# Reading a nanobody interface with 5-formyltetrahydrofolate cyclo-ligase

The nanobody covered a mostly helical patch on 5-formyltetrahydrofolate cyclo-ligase from Oomycota. Alanines, a proline and a few other nonpolar residues made up much of this surface, alongside charged glutamate, lysine and arginine side chains. Every structure here was computed, and every statement about binding was inferred from those models, with nothing measured.

Target sequence: MVCSSSVVSSEDMAASLKKELRRRIASTLETLPDTEVAEQSQLLIEKVCALPEFARARGVSVYLEMPKEAATSKLLEAAFAANKKVFVPKITGRSADDLQMLQTQSMEDIQSFPKDKWQIPDPPLLTDNGVPRDDAVRGDELELVLLPGVAFDRRGGRLGHGKGYYDSFLRRLTEHYDDIGHPPPTTIGLCLTPQLVDKVPLATHDQMLDLVVTPHEVIRTLYETLGVSSTATSSLNEASVGPAKPGKQQAREERRIKAYEDDRQDV

Starting nanobody: EVQLVESGGGLVQPGGSLTLSCAASGFTVSTNLIAWYRQAPGKKRELVAFIDSNGNTDYMDSVKGRFTISRDNAKNSVYLQMNSLRAEDTAVYYCAAFILSEIRVSWGQGTLVTVSS

Here is the predicted structure of the unmutated complex.
């Protein structure tokens, strides 16, 4: 006996659209040859390494790619060569909170990692010398986070695999940085050409990315906030016209709200 | 074959000025990102300033208004003008090139700057 309403909520529609988008992108990526993935990865990593954000960052987190994700080995090499702290993910459990970002020592260190059951390198908690690895959420040096995803859009929307690991990690890192007075890290989605879509279905609290980098372009979603660096010096001109530009975290929140409102109007 | 050679370091009194030079060979400075880093004794290397391939520049907060990075494409060189020097500016200064077409980072040997009375 069915007594429930048949009305579909906007949250149910978003979840259904996310599942369909994951299936569609997965199908497209199955047809993408490994040589094409490598070629696109080279191009987008060249663009990441040209970013001021990359030069500035004292520490970076870099995922270790699954098949049909943008490959990151050349980016790791560049980060170590630039004398940065390099953090990589470790999944310790099934909860969204069970993602750590652990410091690595070198390419050789990474290459020595055992692989988990999905063939993803799994950093040991201790280095070869028995020293515990630094955890990024307990420090203050992680300033650039490179994210994988199933799909991305030009607003900075990101569709993950549905486990919430990166969303939880970014939330925990942001809370820690707020507590210590540190600005939030810059977030970059590494996007193969087929993964760039018109709109990613968004939930109210989804985190928007600062940049999306494809083989062909750098998409800056905080374009207006990058153009207001002079606001910090406007104290010399108290007659400044217009409201102060929002901070980086506030600008992310405003974009997320706007994207959510736009999506609801399209329904 | 890629080489970066720093020069211009030395001893200077507080409030003084120095110009550091970074001469590049084996690549073109104007099409790459060139940065100055410094490392004080017992400290980690930190970014001081950069100039990117479009000519955009940026600086760490503690040196804004005192240091200026510039590029001379004809000499394939990058400079760091350091004014109003302070004791905390004492460090070895390194030039680094982010060579984009090869995804490669190359460093110079460093030049020592000592700010002391």
């Amino acid at each position: 006996m069915v007594c429930s309403s048949s009305v579909v909520s906007s949250e149910d529609m978003a979840a259904s659209l996310k599942k369909e988008l994951r299936r569609r992108i997965a199908s497209t990526l199955e047809t993408l040859p490994d040589t094409e993935v490598a070629e696109q990865s080279q191009l987008l990593i060249e663009k990441v390494c040209a970013l001021p954000e990359f030069a500035r960052a004292r520490g970076v987190s870099v995922y270790l790619e699954m098949p049909k994700e943008a490959a990151t080995s050349k980016l790791l090499e560049a980060a170590f060569a630039a004398n940065k702290k390099v953090f990589v993910p470790k999944i310790t459990g099934r909860s969204a909170d069970d993602l750590q970002m652990l410091q690595t020592q070198s390419m050789e260190d990474i290459q020595s990692f055992p692989k988990d059951k999905w063939q993803i390198p799994d950093p040991p908690l201790l280095t070869d010398n028995g020293v515990p690895r630094d955890d990024a959420v307990r420090g203050d040096e992680l300033e650039l986070v490179l994210l994988p995803g199933v799909a991305f859009d030009r607003r900075g929307g990101r569709l993950g695999h549905g486990k919430g690991y990166y969303d939880s990690f970014l939330r925990r890192l942001t809370e820690h940085y707020d507590d210590i007075g540190h600005p939030p890290p810059t977030t970059i989605g590494l996007c193969l050409t087929p993964q760039l879509v018109d709109k990613v279905p968004l939930a109210t609290h989804d985190q928007m990315l600062d940049l999306v980098v494809t083989p062909h372009e750098v998409i800056r979603t905080l374009y207006e906030t990058l153009g207001v660096s002079s606001t910090a010096t406007s104290s010399l001109n108290e007659a400044s016209v217009g409201p102060a530009k929002p901070g980086k975290q506030q600008a992310r929140e405003e974009r997320r709200i706007k994207a959510y409102e736009d999506d609801r109007q399209d329904v | 074959e890629v080489q970066l050679v720093e020069s211009g370091g030395g001893l200077v009194q507080p409030g003084g000025s120095l110009t550091l030079s970074c001469a590049a060979s084996g690549f073109t400075v104007s099409t790459n990102l060139i940065a100055w880093y410094r490392q004080a004794p017992g400290k980690k290397r930190e970014l001081v300033a950069f100039i990117d391939s479009n000519g955009n520049t940026d600086y760490m907060d503690s040196v804004k208004g005192r240091f200026t990075i510039s590029r001379d494409n004809a000499k394939n060189s990058v400079y760091l003008q350091m004014n109003s020097l302070r004791a905390e500016d004492t460090a070895v200064y390194y030039c680094a090139a982010f060579i984009l077409s090869e995804i490669r980072v190359s460093w110079g040997q460093g030049t020592l700057v000592t700010v002391s009375s």

Numbering runs sequentially along each chain and follows no antibody scheme.

In the starting model, the binder's CDR3 loop placed F98, L100, I103 and V105 against the target's helices. From CDR2, F50 lay on target P52 and D58 formed a salt bridge with target R56, while L33 of CDR1 met target A55. The framework took part too: Y37 and W107 hydrogen-bonded to the backbone of target A55 and A81, respectively, L47 rested on target R56, and K44 paired with target E141 while lying near the like-charged target K85.

A script chose the substitutions. Each mutant was made from, and compared with, the best design so far, called the incumbent.

## V105P

The V105P mutant ranked far lower than the starting design. In CDR3, valine had rested against target A81 and A82, whereas the proline version could not be placed reliably. Proline restricts the backbone and removes an amide hydrogen, so it may have distorted the end of the loop.

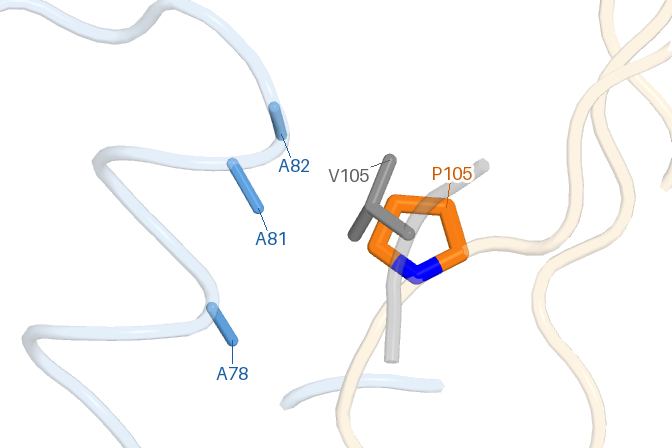
V105P, with the old side chain in gray, the new one in orange, and target A78, A81 and A82 in blue. Only one of the repeated predictions is pictured each time, with dashes for its possible hydrogen bonds; the discussion ignores those that don't recur across predictions.

## D58E + I103Y

Together, D58E and I103Y were predicted to impair binding severely. Binder D58 had paired with target R56, and I103 had fitted against target I45, E46 and K74; the mutant had no dependable pose. Glutamate keeps the charge but reaches farther, and tyrosine adds a bulky ring. Either could have disturbed the fit, and this comparison did not separate them.

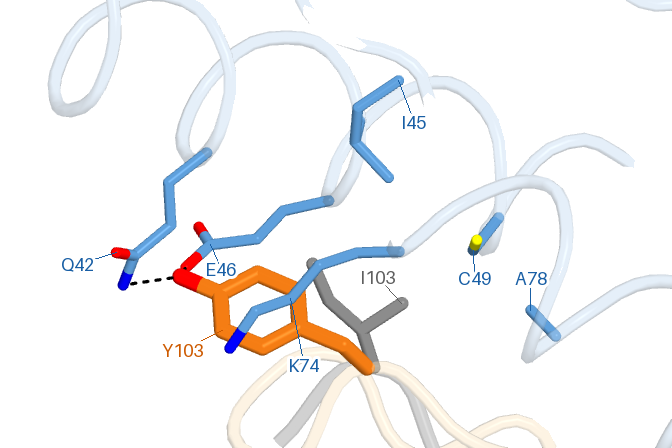
I103Y among target Q42, I45, E46, C49, K74 and A78.

## D52E + R104T

With D52E and R104T, the nanobody came out ahead in the prediction and became the incumbent, carrying both substitutions forward. In CDR2, binder D52 had only grazed the target's P52, but the longer glutamate settled against that proline's ring. Position 104 in CDR3 made no lasting target contact as arginine or threonine. The added packing offers a plausible explanation, although neither substitution was tested alone.

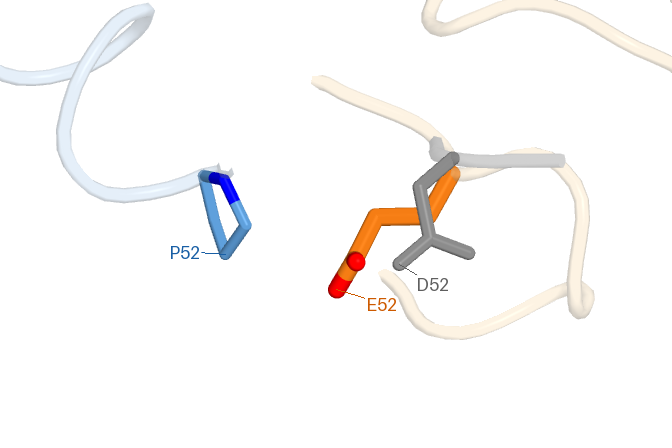
The binder's D52E substitution beside the target's P52.

## E52R + S101N

Predicted affinity was far lower for E52R + S101N. Binder E52 had leaned on target P52, while S101 in CDR3 had lightly brushed target Q42 and E46. No trustworthy complex emerged to show the new contacts. Arginine's reversed charge and greater length made it the more drastic change, but the asparagine could also have contributed.

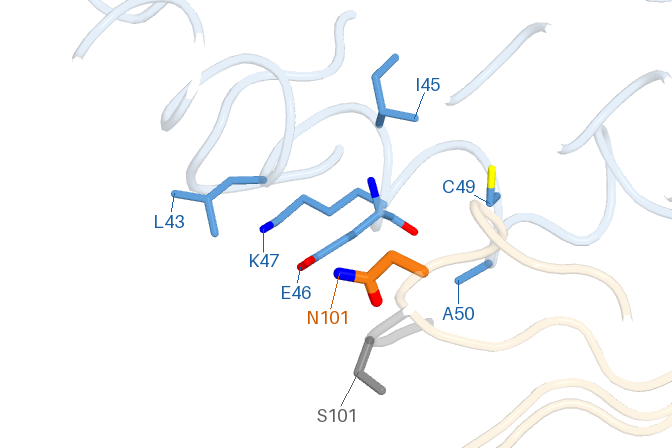
S101N laid onto the earlier design's pose, near target residues including I45, E46 and A50.

## L100I

The L100I mutant was a far better predicted binder and took over as incumbent, now bearing D52E + L100I + R104T. Leucine at this CDR3 position had been touching target A50; isoleucine kept that contact and also packed against target E46. Nearby, binder I103 gave up a contact it had been making with target Q42.

Leucine and isoleucine have the same size and similar hydrophobicity, but isoleucine branches closer to the backbone. The gain therefore probably came from a shape better matched to this helix. Even a charged residue such as glutamate offers methylene groups for a nonpolar neighbor to rest on.

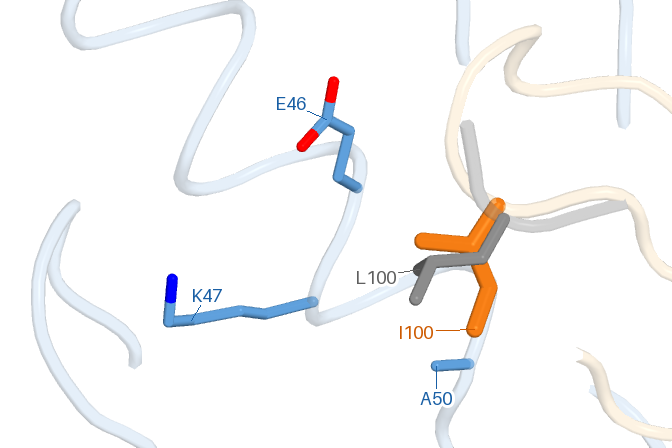
L100I next to target E46, K47 and A50.

## Y59I + F98V

Combining Y59I with F98V left the mutant far behind in the prediction. Binder Y59 in CDR2 had no persistent target contact, whereas F98 had reached target F54, A55 and A82. The mutant's placement was uncertain. Valine probably could not fill the space of the aromatic ring, though an effect of Y59I on the nanobody itself could not be excluded.

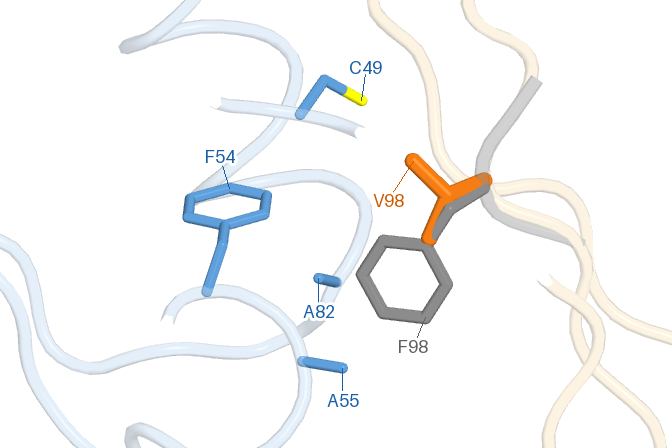
F98V superimposed on the earlier design's pose, with target C49, F54, A55 and A82.

## S53A

S53A ranked about level with the incumbent and was not carried forward. Neither serine nor alanine at this CDR2 position engaged the target steadily, which suggests that the hydroxyl contributed little to the interface.

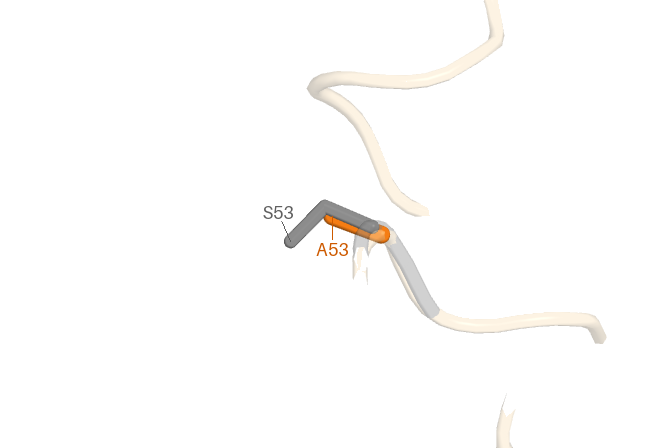
S53A, with no target residue close enough to be drawn.

## I103Y

On its own, I103Y made the nanobody a much poorer predicted binder. Isoleucine had nestled against target I45, E46 and K74, and with tyrosine no convincing arrangement was found. The broad, rigid ring presumably did not suit a site occupied by a compact aliphatic group. Tyrosine could thus have accounted for the earlier D58E + I103Y result, leaving the effect of D58E unknown.

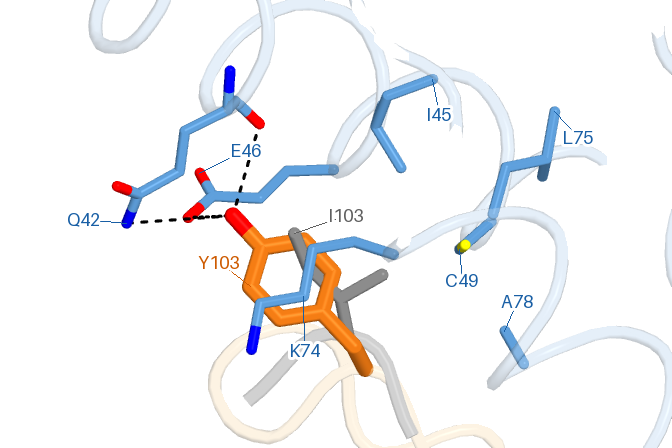
I103Y surrounded by target residues including I45, E46, K74 and L75.

## F98A

The F98A substitution sent predicted affinity far lower. The binder's phenylalanine had bridged two helical stretches of the target, touching F54 and A55 in one and A82 in the other. Alanine gave no reliable pose, probably because a methyl group cannot span that distance. Where a target presents small side chains, the binder often has to supply the bulk.

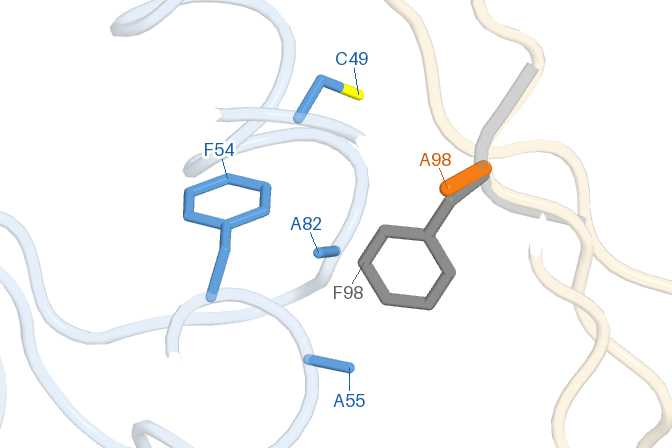
F98A overlaid on the earlier design's pose, facing target C49, F54, A55 and A82.

## V105L

V105L came out far behind the incumbent in the prediction. Valine had sat against target A81 and A82, and the leucine mutant could not be positioned with confidence. Leucine is also nonpolar, but it is longer and branches farther out. Taken with the proline result, this suggests that the site depended on valine's particular shape or backbone preference.

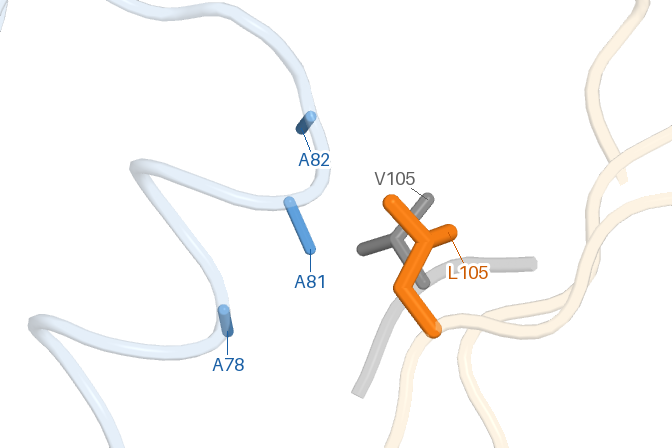
V105L opposite target A78, A81 and A82.

## T57A + I103H

The mutant carrying T57A and I103H ranked far lower. Binder T57 in CDR2 had made no consistent target contact, while I103 had lain against target I45, E46 and K74. The new contacts could not be established. A poor fit for histidine's polar ring would agree with the tyrosine result, although the share due to T57A was not isolated.

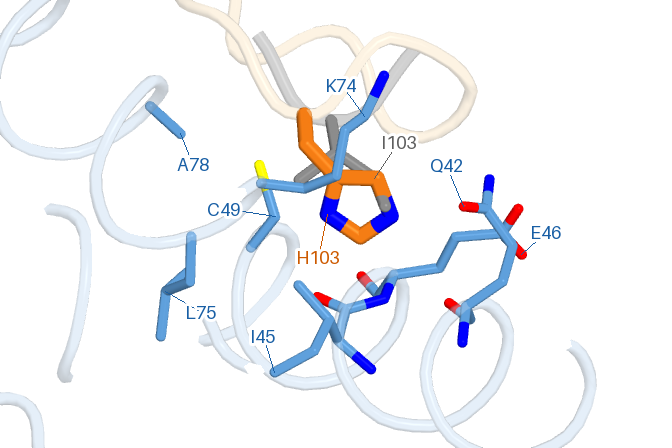
I103H laid onto the earlier design's pose, among target residues including I45, E46 and K74.

## I100N + S101F

Changing two CDR3 neighbors, I100N + S101F, was predicted to impair binding greatly. Binder I100 had packed against target E46 and A50, and S101 had just skimmed target Q42 and E46. The mutant yielded no credible complex. Asparagine put a polar amide in place of hydrocarbon, and phenylalanine may have crowded the helix, so either or both could have been responsible.

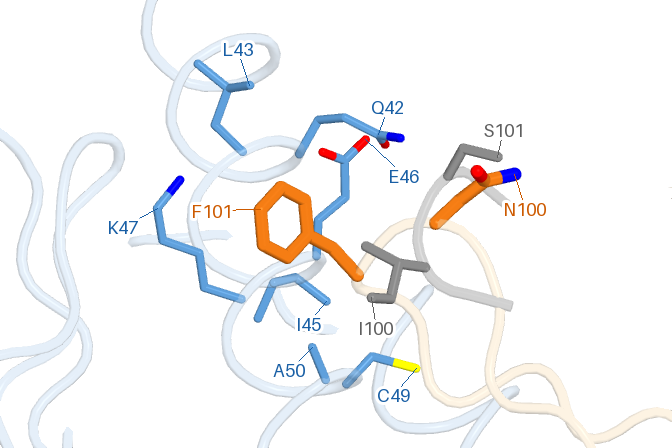
I100N + S101F set on the earlier design's pose, with target residues including Q42, E46 and A50.

## F98L

With F98L, the nanobody was a far poorer predicted binder. The ring's contacts with target F54, A55 and A82 gave way to an uncertain pose. Leucine retains much of phenylalanine's nonpolar character, so hydrophobicity alone seemed insufficient. All three smaller replacements were consistent with a need for the ring's reach and flat face.

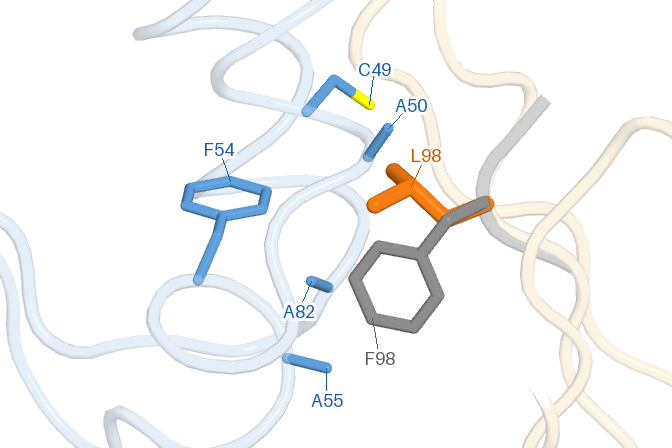
F98L superimposed on the earlier design's pose, near target C49, A50, F54, A55 and A82.

## E52R + D58I

E52R + D58I fell far behind in the prediction. In the incumbent, binder E52 had touched target P52 and D58 had paired with target R56; the mutant had no well-defined placement. Swapping two acidic residues for a basic and a nonpolar one made CDR2 more positive, probably a poor match for the target's arginine. The separate costs remained unresolved.

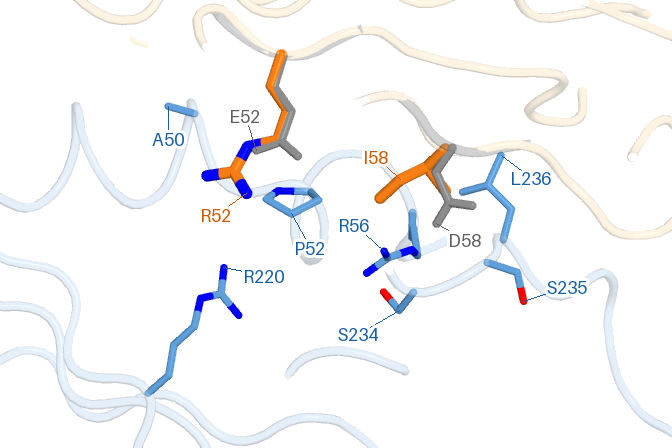
E52R + D58I overlaid on the earlier design's pose, with target residues including A50, P52 and R56.

## D58Q

Predicted affinity was much lower with D58Q alone. Aspartate had formed the salt bridge to target R56, and glutamine produced no dependable pose. Glutamine can form hydrogen bonds but carries no charge, which points to the ion pair as important. Its extra length may also have mattered.

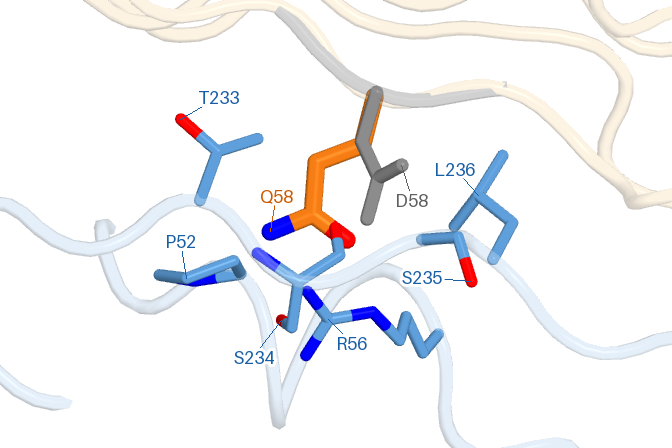
D58Q laid onto the earlier design's pose, near target residues including P52 and R56.

## E102R

E102R left predicted binding essentially unchanged, and the incumbent stayed. Glutamate at this CDR3 position had made only glancing contact with target K74, and arginine found no steady partner. Tolerance of a full charge reversal suggests that this side chain lay outside the working interface.

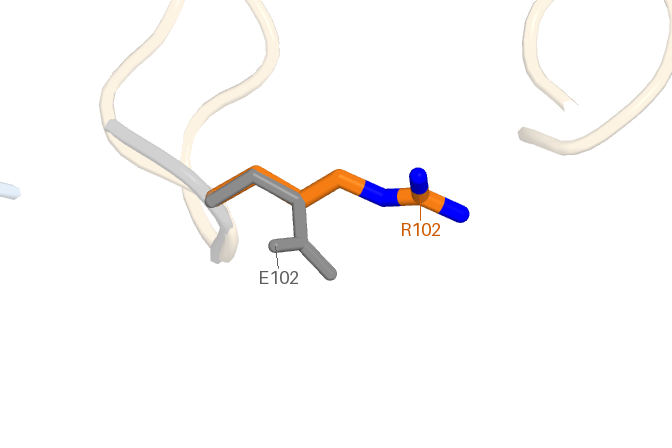
E102R, with no target residue near enough to appear.

## The final design and what the target favors

The best design overall carried D52E + L100I + R104T and ranked far higher than the start. Its interface was confidently predicted and kept most of the original contacts, although the hydrogen bond from binder Y37 no longer appeared.

Final nanobody: EVQLVESGGGLVQPGGSLTLSCAASGFTVSTNLIAWYRQAPGKKRELVAFIESNGNTDYMDSVKGRFTISRDNAKNSVYLQMNSLRAEDTAVYYCAAFIISEITVSWGQGTLVTVSS

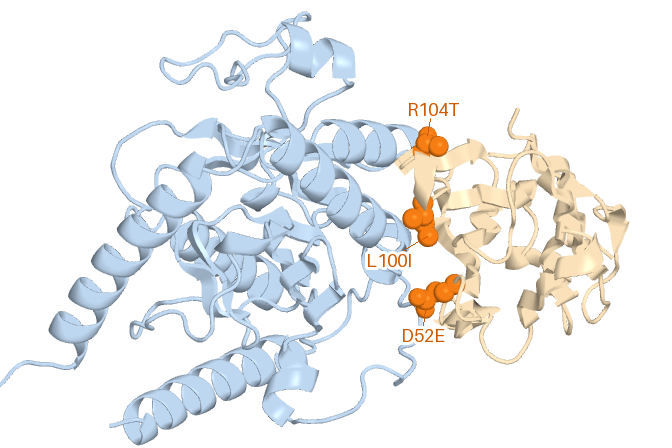
The final complex, with the target in pale blue, the binder in pale orange, and the side chains changed by D52E + L100I + R104T as orange spheres.

The predictions favored closely fitted nonpolar side chains in CDR3: an aromatic F98 across target F54, A55 and A82, I100 on target E46 and A50, I103 against target I45, E46 and K74, and a compact V105 on target A81 and A82. In CDR2, they favored a negative D58 opposite target R56, with F50 and, less certainly, E52 on target P52. Binder L33, K44, L47 and W107 supplied further contacts but, like F50, were never varied.

Binder positions 53 and 102 tolerated the substitutions tried. The predictions argued against shrinking F98, placing a ring at 103, using proline or leucine at 105, or neutralizing D58. Arginine at 52 and asparagine at 100 were also suspect, though seen only in double mutants. On this alanine-rich surface, the models favored a close match in side-chain shape over hydrophobicity alone.